Q: The target is an EthD domain-containing protein from Halobacteria: MIKQVEFLVRRDEYDHEEFVEWWQGDHADLARDLPGLKRYSTSVPTNPEAVAYDGVLELAFDDMAALEDAFDSETGQAVMADAADYIDFDAGERMIVEETVHVDER

The starting design is a 70-residue minibinder: SELLRKELIELGHARFFAAKITRGIEAFSPVAGRASDMETEAFRISLKLDLRMLEIHSEAARRDRELRAA

In silico complex, binder last:
């Protein structure tokens, strides 16, 4: 499974709480509709003051083509446009990874 | 004045983002000849997303400039 992992930094206009409210609220409602999306999680640091990032984004797809197609879609374009107002993408980090699951407890 | 401030903020983001893209290319270039097809595709797609975000910030700045001139 192919996963997009992003370490997110908020734009200067917002504090951490404002960022999380948007990110896990209206933004998540939009992003959950990405075509081909298999898993989607947002992780917030337990101590935001101790780290350089406001959150960790994880999006899982079946393969590279599914990931690219999701972001080429109308929904994908809307997700990126929405994120541009809140996320400082030049301060963050992105990895596209191949995930191996060693334990999956429900 | 508010539109000019918004334009300068967006141009600032675009400039810093372009620098990040350049660093990514410089990091991949030395290993490109031995990278797998998967690693190459991951880099291409990641670059595509970065370039799209650069375009979004550049267009936002252009829109603010046009509104100020109207």
């Amino acid at each position: 499974m192919i996963k997009q992992v992003e370490f997110l930094v908020r734009r200067d206009e917002y504090d951490h709480e404002e960022f999380v409210e948007w990110w896990q609220g209206d933004h998540a409602d939009l992003a959950r509709d990405l075509p081909g999306l298999k898993r989607y999680s947002t992780s917030v640091p337990t101590n935001p003051e101790a780290v350089a990032y406001d959150g960790v984004l994880e999006l899982a797809f079946d393969d590279m083509a599914a990931l690219e197609d999701a972001f080429d879609s109308e929904t994908g374009q809307a997700v990126m446009a929405d994120a541009a107002d809140y996320i400082d993408f030049d301060a963050g980090e992105r990895m596209i990874v191949e995930e191996t699951v060693h334990v999956d407890e429900r | 004045s508010e539109l000019l401030r918004k334009e300068l903020i967006e141009l600032g983001h675009a400039r810093f983002f372009a620098a990040k893209i350049t660093r990514g290319i410089e990091a991949f270039s030395p290993v490109a000849g031995r990278a797998s097809d998967m690693e190459t595709e991951a880099f291409r797609i990641s670059l595509k997303l970065d370039l799209r975000m650069l375009e979004i910030h550049s267009e936002a700045a252009r829109r603010d400039r046009e509104l100020r001139a109207a």

How does it sit?

A: Its first helix lies against target loop residues Arg11, Phe89 and Asp90. Its second covers a hydrophobic stretch including target Met64, Phe71, Met80 and Ile96, with salt bridges to Glu68, Asp72 and Arg94. All structures and binding effects here are computed, not measured.

Q: Binder His13 rests on target Arg11 and hydrogen-bonds to it. What is the impact of p.His13Gln?

A: Predicted binding strength drops sharply, and no reliable pose emerges. Glutamine can hydrogen-bond too, so the flat ring may be what matters.

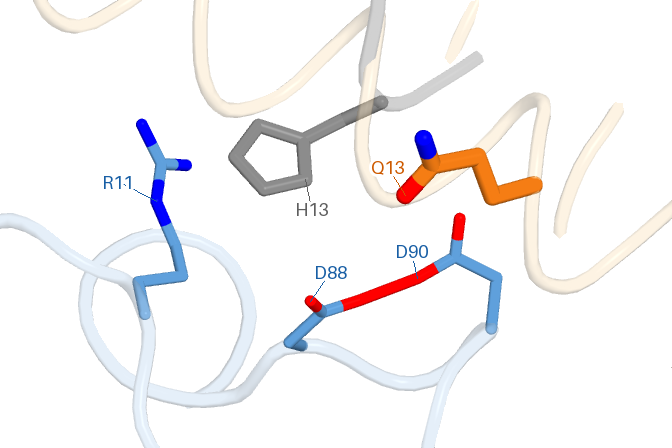
p.His13Gln overlaid on the earlier pose near target Arg11, Asp88 and Asp90, with the old side chain gray, the new one orange and target residues blue. Each close-up shows one of several predicted models, with close polar atoms joined by dashes; the description keeps to bonds found in a majority of the models.

Q: Binder Phe17 packs against target Phe89. How does p.Phe17Leu compare with the start?

A: It is predicted to outperform it by far and becomes the best design so far. Leucine still meets Phe89, and binder His13 gains contact with target Asp88. The smaller side chain may let the helix settle better against the loop.

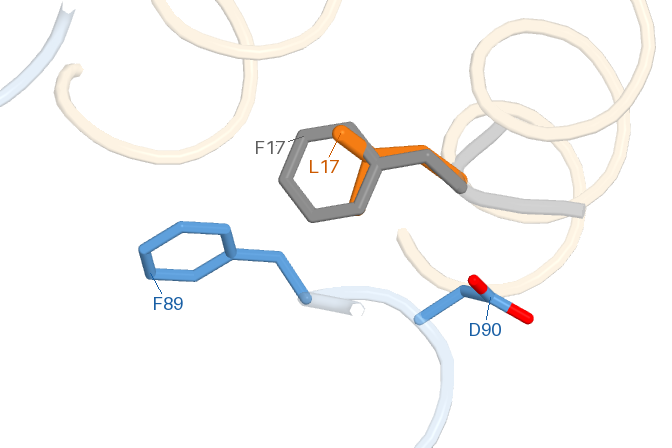
p.Phe17Leu beside target Phe89 and Asp90.

Q: Binder Glu10 pairs with target Arg11, and binder Ala42 touches target Ile96. Binder Arg52 engages target Asp72, Met80 and the Phe71 backbone. With Leu17 kept, rate p.Glu10Phe + p.Ala42Val + p.Arg52Lys.

A: Very harmful, by prediction, with no dependable pose. Losing a salt bridge and shortening arginine's reach could both contribute, but the mutations cannot be separated.

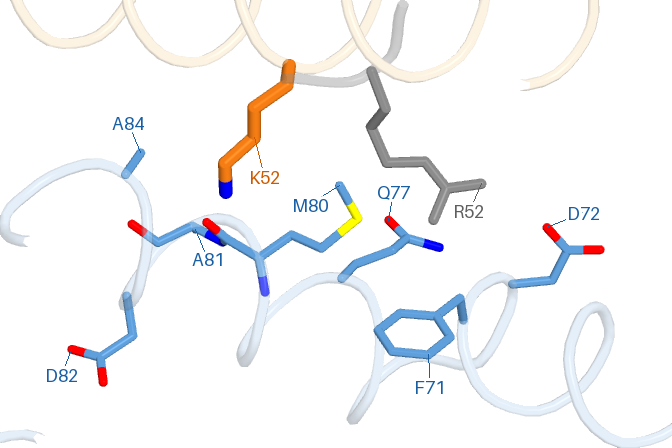
p.Arg52Lys overlaid on the earlier pose near target Phe71, Asp72 and Met80.

Q: Binder His57 lies against target Ala84. Does p.His57Met leave binding intact?

A: No, it severely impairs modelled binding and leaves the binder's placement uncertain. A flexible chain may fit here less well than a compact ring.

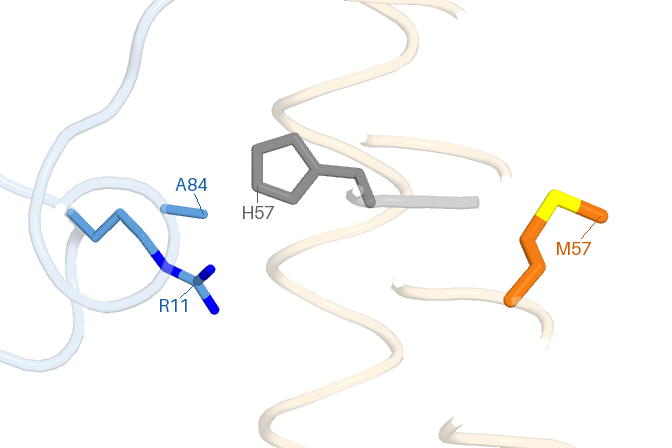
p.His57Met overlaid on the earlier pose near target Arg11 and Ala84.

Q: Does p.His57Arg, at that same contact with target Ala84, bring stronger binding?

A: No, predicted binding weakens greatly, again without a settled pose. Neutral and charged replacements both fare badly, suggesting that histidine's shape matters, though its modest contact hardly explains such large losses.

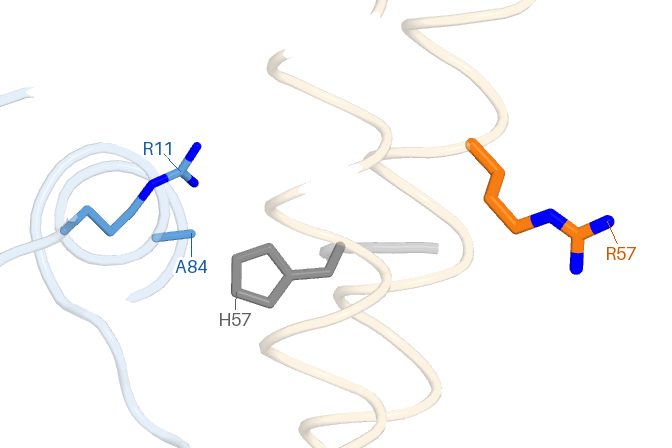
p.His57Arg overlaid on the earlier pose near target Arg11 and Ala84.

Q: Binder Arg44 pairs with target Glu68, and binder Lys48 with target Glu68 and Asp72. Binder Leu49 nestles among target Phe71, Met80 and Arg94. What does p.Arg44Gln + p.Lys48Gly + p.Leu49Glu do?

A: Computed binding strength falls steeply, and no trustworthy complex forms. The mutant removes the partners of an acidic patch, puts glycine in a helix and brings charge to a greasy site; any of these could hurt.

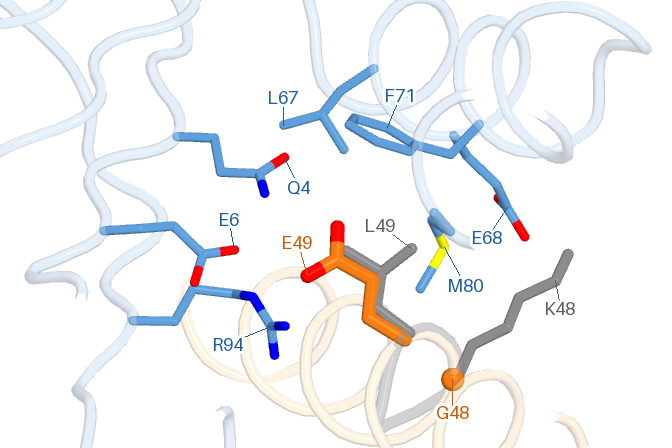
p.Leu49Glu and p.Lys48Gly overlaid on the earlier pose near target Glu68, Phe71, Met80 and Arg94.

Q: Binder Leu8 has no steady target contact, binder Phe16 leans on target Asp90, and binder Met53 on target Met80, Ala84 and Phe89. How does p.Leu8Gln + p.Phe16Gly + p.Met53Tyr compare with the best design so far?

A: It outperforms it in the predictions, and all three mutations carry forward. Gln8 stays clear of the target, Gly16 only grazes Asp90, and Tyr53 contacts Met80 and Phe89. Binder Arg23 gains a salt bridge to target Asp90, while binder Lys20 leaves that residue and the target's Gly92 backbone and nears the like-charged target Arg94. Removing the phenyl ring may open Asp90 to a better partner, but no single mutation can take the credit.

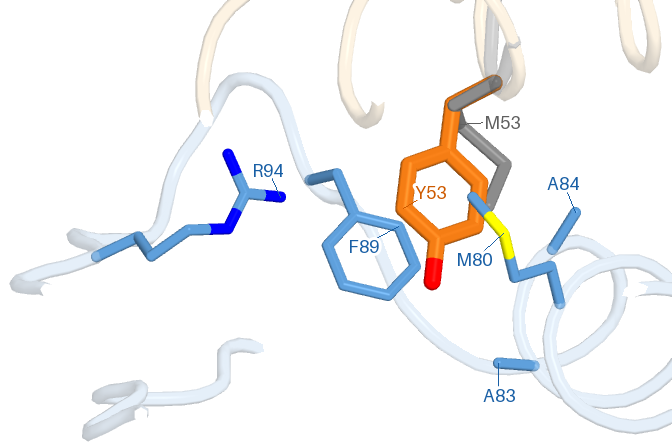
p.Met53Tyr among target Met80, Ala84 and Phe89.

Q: Binder Glu41 sits near the like-charged target Glu68. Binder Ala42 touches target Ile96, and binder Lys48 bridges target Glu68 and Asp72. Rate p.Glu41Gln + p.Ala42Leu + p.Lys48Arg.

A: Most likely very harmful, the predictions say, and the pose is unreliable. Any relief of repulsion may be outweighed by crowding at position 42 or altered salt-bridge geometry at 48.

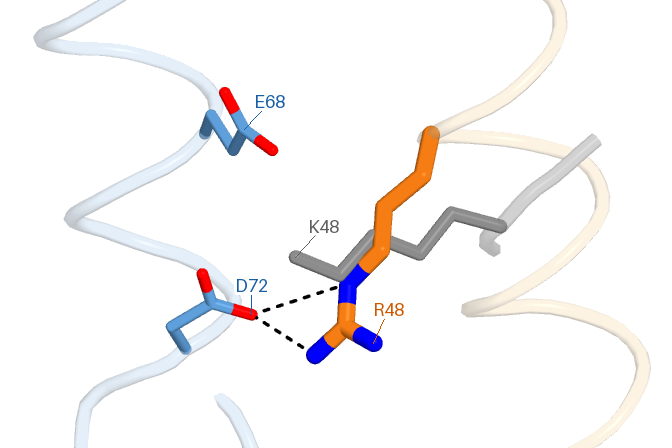
p.Lys48Arg beside target Glu68 and Asp72.

Q: Binder Lys20 hydrogen-bonds to the target's Phe89 backbone. Binder Arg44 and Arg52 pair with target Glu68 and Asp72, respectively. Does binding survive p.Lys20Glu + p.Arg44Trp + p.Arg52Val intact?

A: No, it is expected to suffer badly, with no convincing placement. Stripping positive charges that face an acidic surface is a plausible cause.

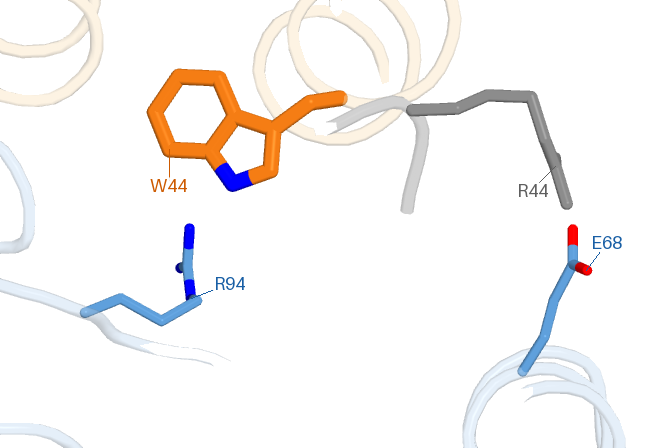
p.Arg44Trp overlaid on the earlier pose near target Glu68 and Arg94.

Q: Binder Lys20 holds the target's Phe89 backbone, binder Lys48 bridges target Glu68 and Asp72, and binder His57 touches target Ala84. Does p.Lys20Glu + p.Lys48Tyr + p.His57Glu strengthen binding?

A: No, modelled binding is much weaker, and the binder sits differently. Tyr48 lies along target Arg94, Met95 and Ile96, hydrogen-bonding to the Ile96 backbone, while neither new glutamate finds a steady partner. These contacts apparently cannot replace the original ones.

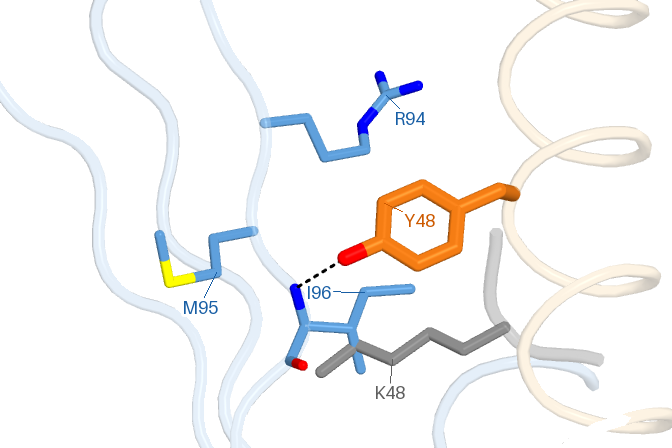
p.Lys48Tyr near target Arg94, Met95 and Ile96, with the old binder overlaid on the new pose.

Q: Binder Arg52 pairs with target Asp72, hydrogen-bonds to the Phe71 backbone and lies on Met80. Identify the impact of p.Arg52Trp.

A: Predicted binding strength decreases drastically, leaving no clear pose. Tryptophan offers hydrophobic surface, but it lacks the charge and probably the geometry for arginine's polar contacts.

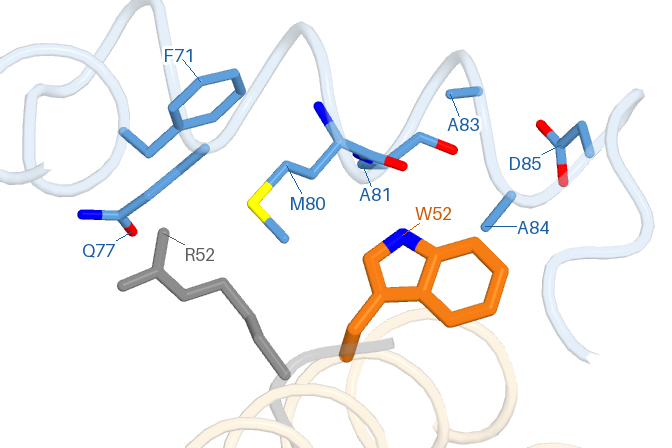
p.Arg52Trp overlaid on the earlier pose near target Phe71, Gln77 and Met80.

Q: Binder Leu49, Arg52 and Tyr53 all meet target Met80, with further partners including target Phe71, Asp72 and Phe89, respectively. How does p.Leu49Asp + p.Arg52Ile + p.Tyr53Val compare?

A: Its computed affinity falls far short of the best design so far, and its position is unresolved. Charge in the hydrophobic patch, a lost salt bridge and thinner packing may all contribute.

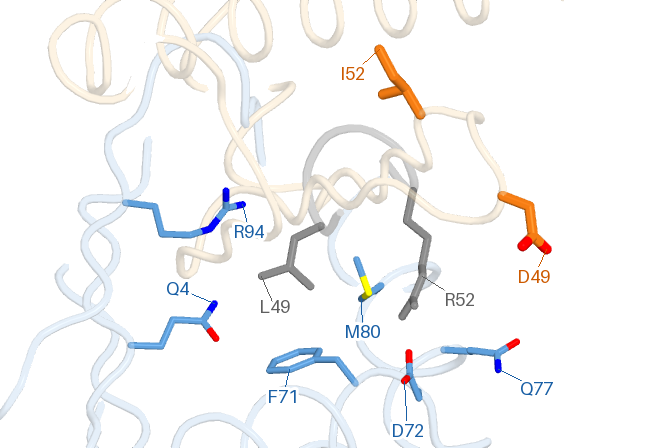
p.Leu49Asp and p.Arg52Ile overlaid on the earlier pose near target Phe71, Asp72, Met80 and Arg94.

Q: Binder His13 now rests against target Arg11 and Asp88. Rate p.His13Glu.

A: It is predicted to be very harmful, with no credible pose. Asp88 might repel glutamate, but neutral glutamine also fares badly, so loss of the ring better fits both results.

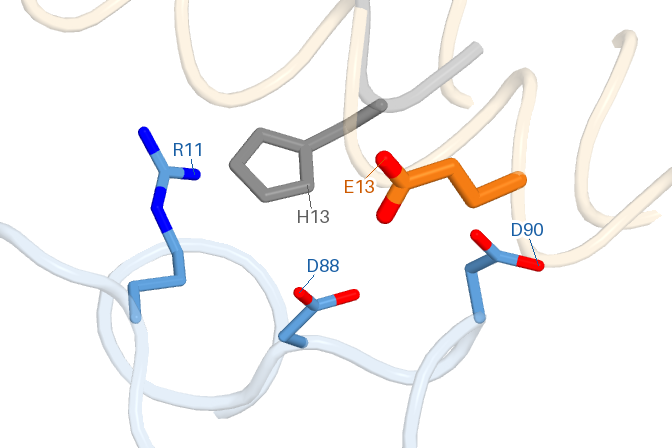
p.His13Glu overlaid on the earlier pose near target Arg11, Asp88 and Asp90.

Q: Binder Glu10 and His13 both engage target Arg11, and binder Leu17 meets target Phe89. Does p.Glu10Gln + p.His13Asn + p.Leu17Lys leave binding intact?

A: No, it greatly impairs predicted binding. Gln10 loses the salt bridge and just brushes target Asp85, Asn13 hydrogen-bonds to Arg11, and Lys17 keeps the Phe89 contact but brings positive charge near target Arg94. Binder Lys20 moves away from Arg94 and regains the target's Gly92 backbone, and binder Glu41 meets target Met64. Those gains seemingly cannot offset poorer charge pairing and the missing ring.

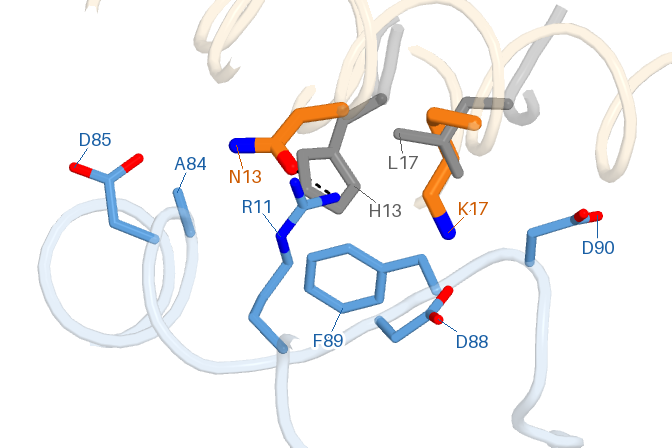
p.His13Asn and p.Leu17Lys near target Arg11, Asp88 and Phe89.

Q: Binder Met38 lies against target Glu98. Does p.Met38Asn bring stronger binding?

A: No, modelled binding roughly matches the best design so far, which keeps methionine. Asn38 only skims target Met64 and Glu98, while binder Glu41 gains contact with Met64. Either methionine contributes little or the new contact compensates.

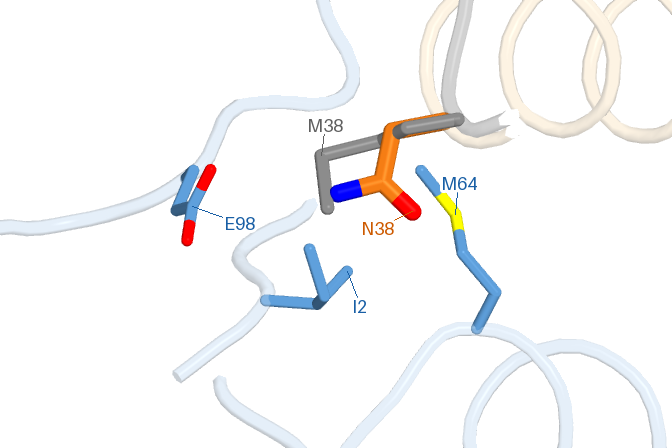
p.Met38Asn near target Ile2, Met64 and Glu98.

Q: Binder Tyr53 packs against target Met80 and Phe89. What is the impact of p.Tyr53Leu?

A: Predicted binding strength is essentially unaffected, and tyrosine stays. Leucine reaches the same partners, suggesting that hydrophobic packing suffices without a ring or hydroxyl.

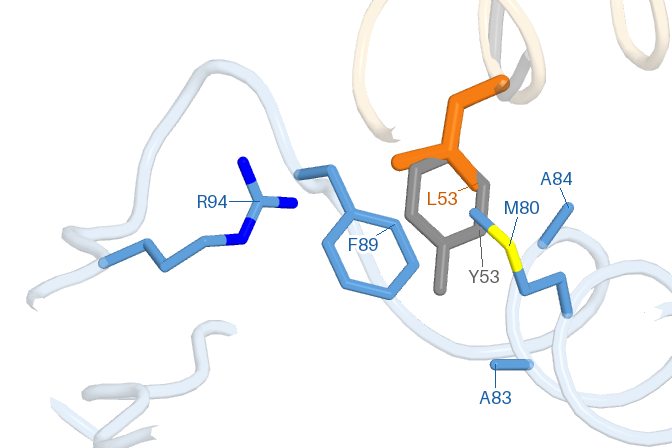
p.Tyr53Leu among target Met80, Ala84 and Phe89.

Q: Which design comes out best overall?

A: The one carrying p.Leu8Gln + p.Phe16Gly + p.Phe17Leu + p.Met53Tyr. It is predicted to bind far better than the start, with a confidently modelled interface. Its sequence is: SELLRKEQIELGHARGLAAKITRGIEAFSPVAGRASDMETEAFRISLKLDLRYLEIHSEAARRDRELRAA

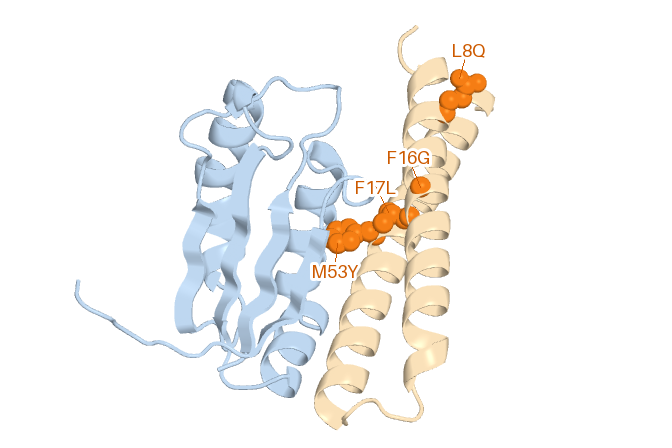
The whole final complex, with the target pale blue, the binder pale orange and side chains that differ from the start as orange spheres.

Q: What does this target want from a binder?

A: The predictions favor a hydrophobic center edged with matching charges. On the binder's first helix, they prefer leucine over phenylalanine at 17, against target Phe89, and histidine at 13. Binder Glu10 and Arg23 supply salt bridges to target Arg11 and Asp90.

On the second helix, they favor Arg52, His57 and either tyrosine or leucine at 53, while position 38 tolerates asparagine. Combined mutants also suggest keeping binder Leu49 over target Phe71 and Met80, a small residue at 42, and binder Arg44 and Lys48 facing the target's Glu68 and Asp72 patch. Binder Ile45, Ser46, Asp50 and Ile56 make contacts but are untested.

The predictions argue against replacing either interface histidine or putting tryptophan at 52 and, less directly, against placing charge at 17 or 49 or removing the positive side chains that face the target's acids.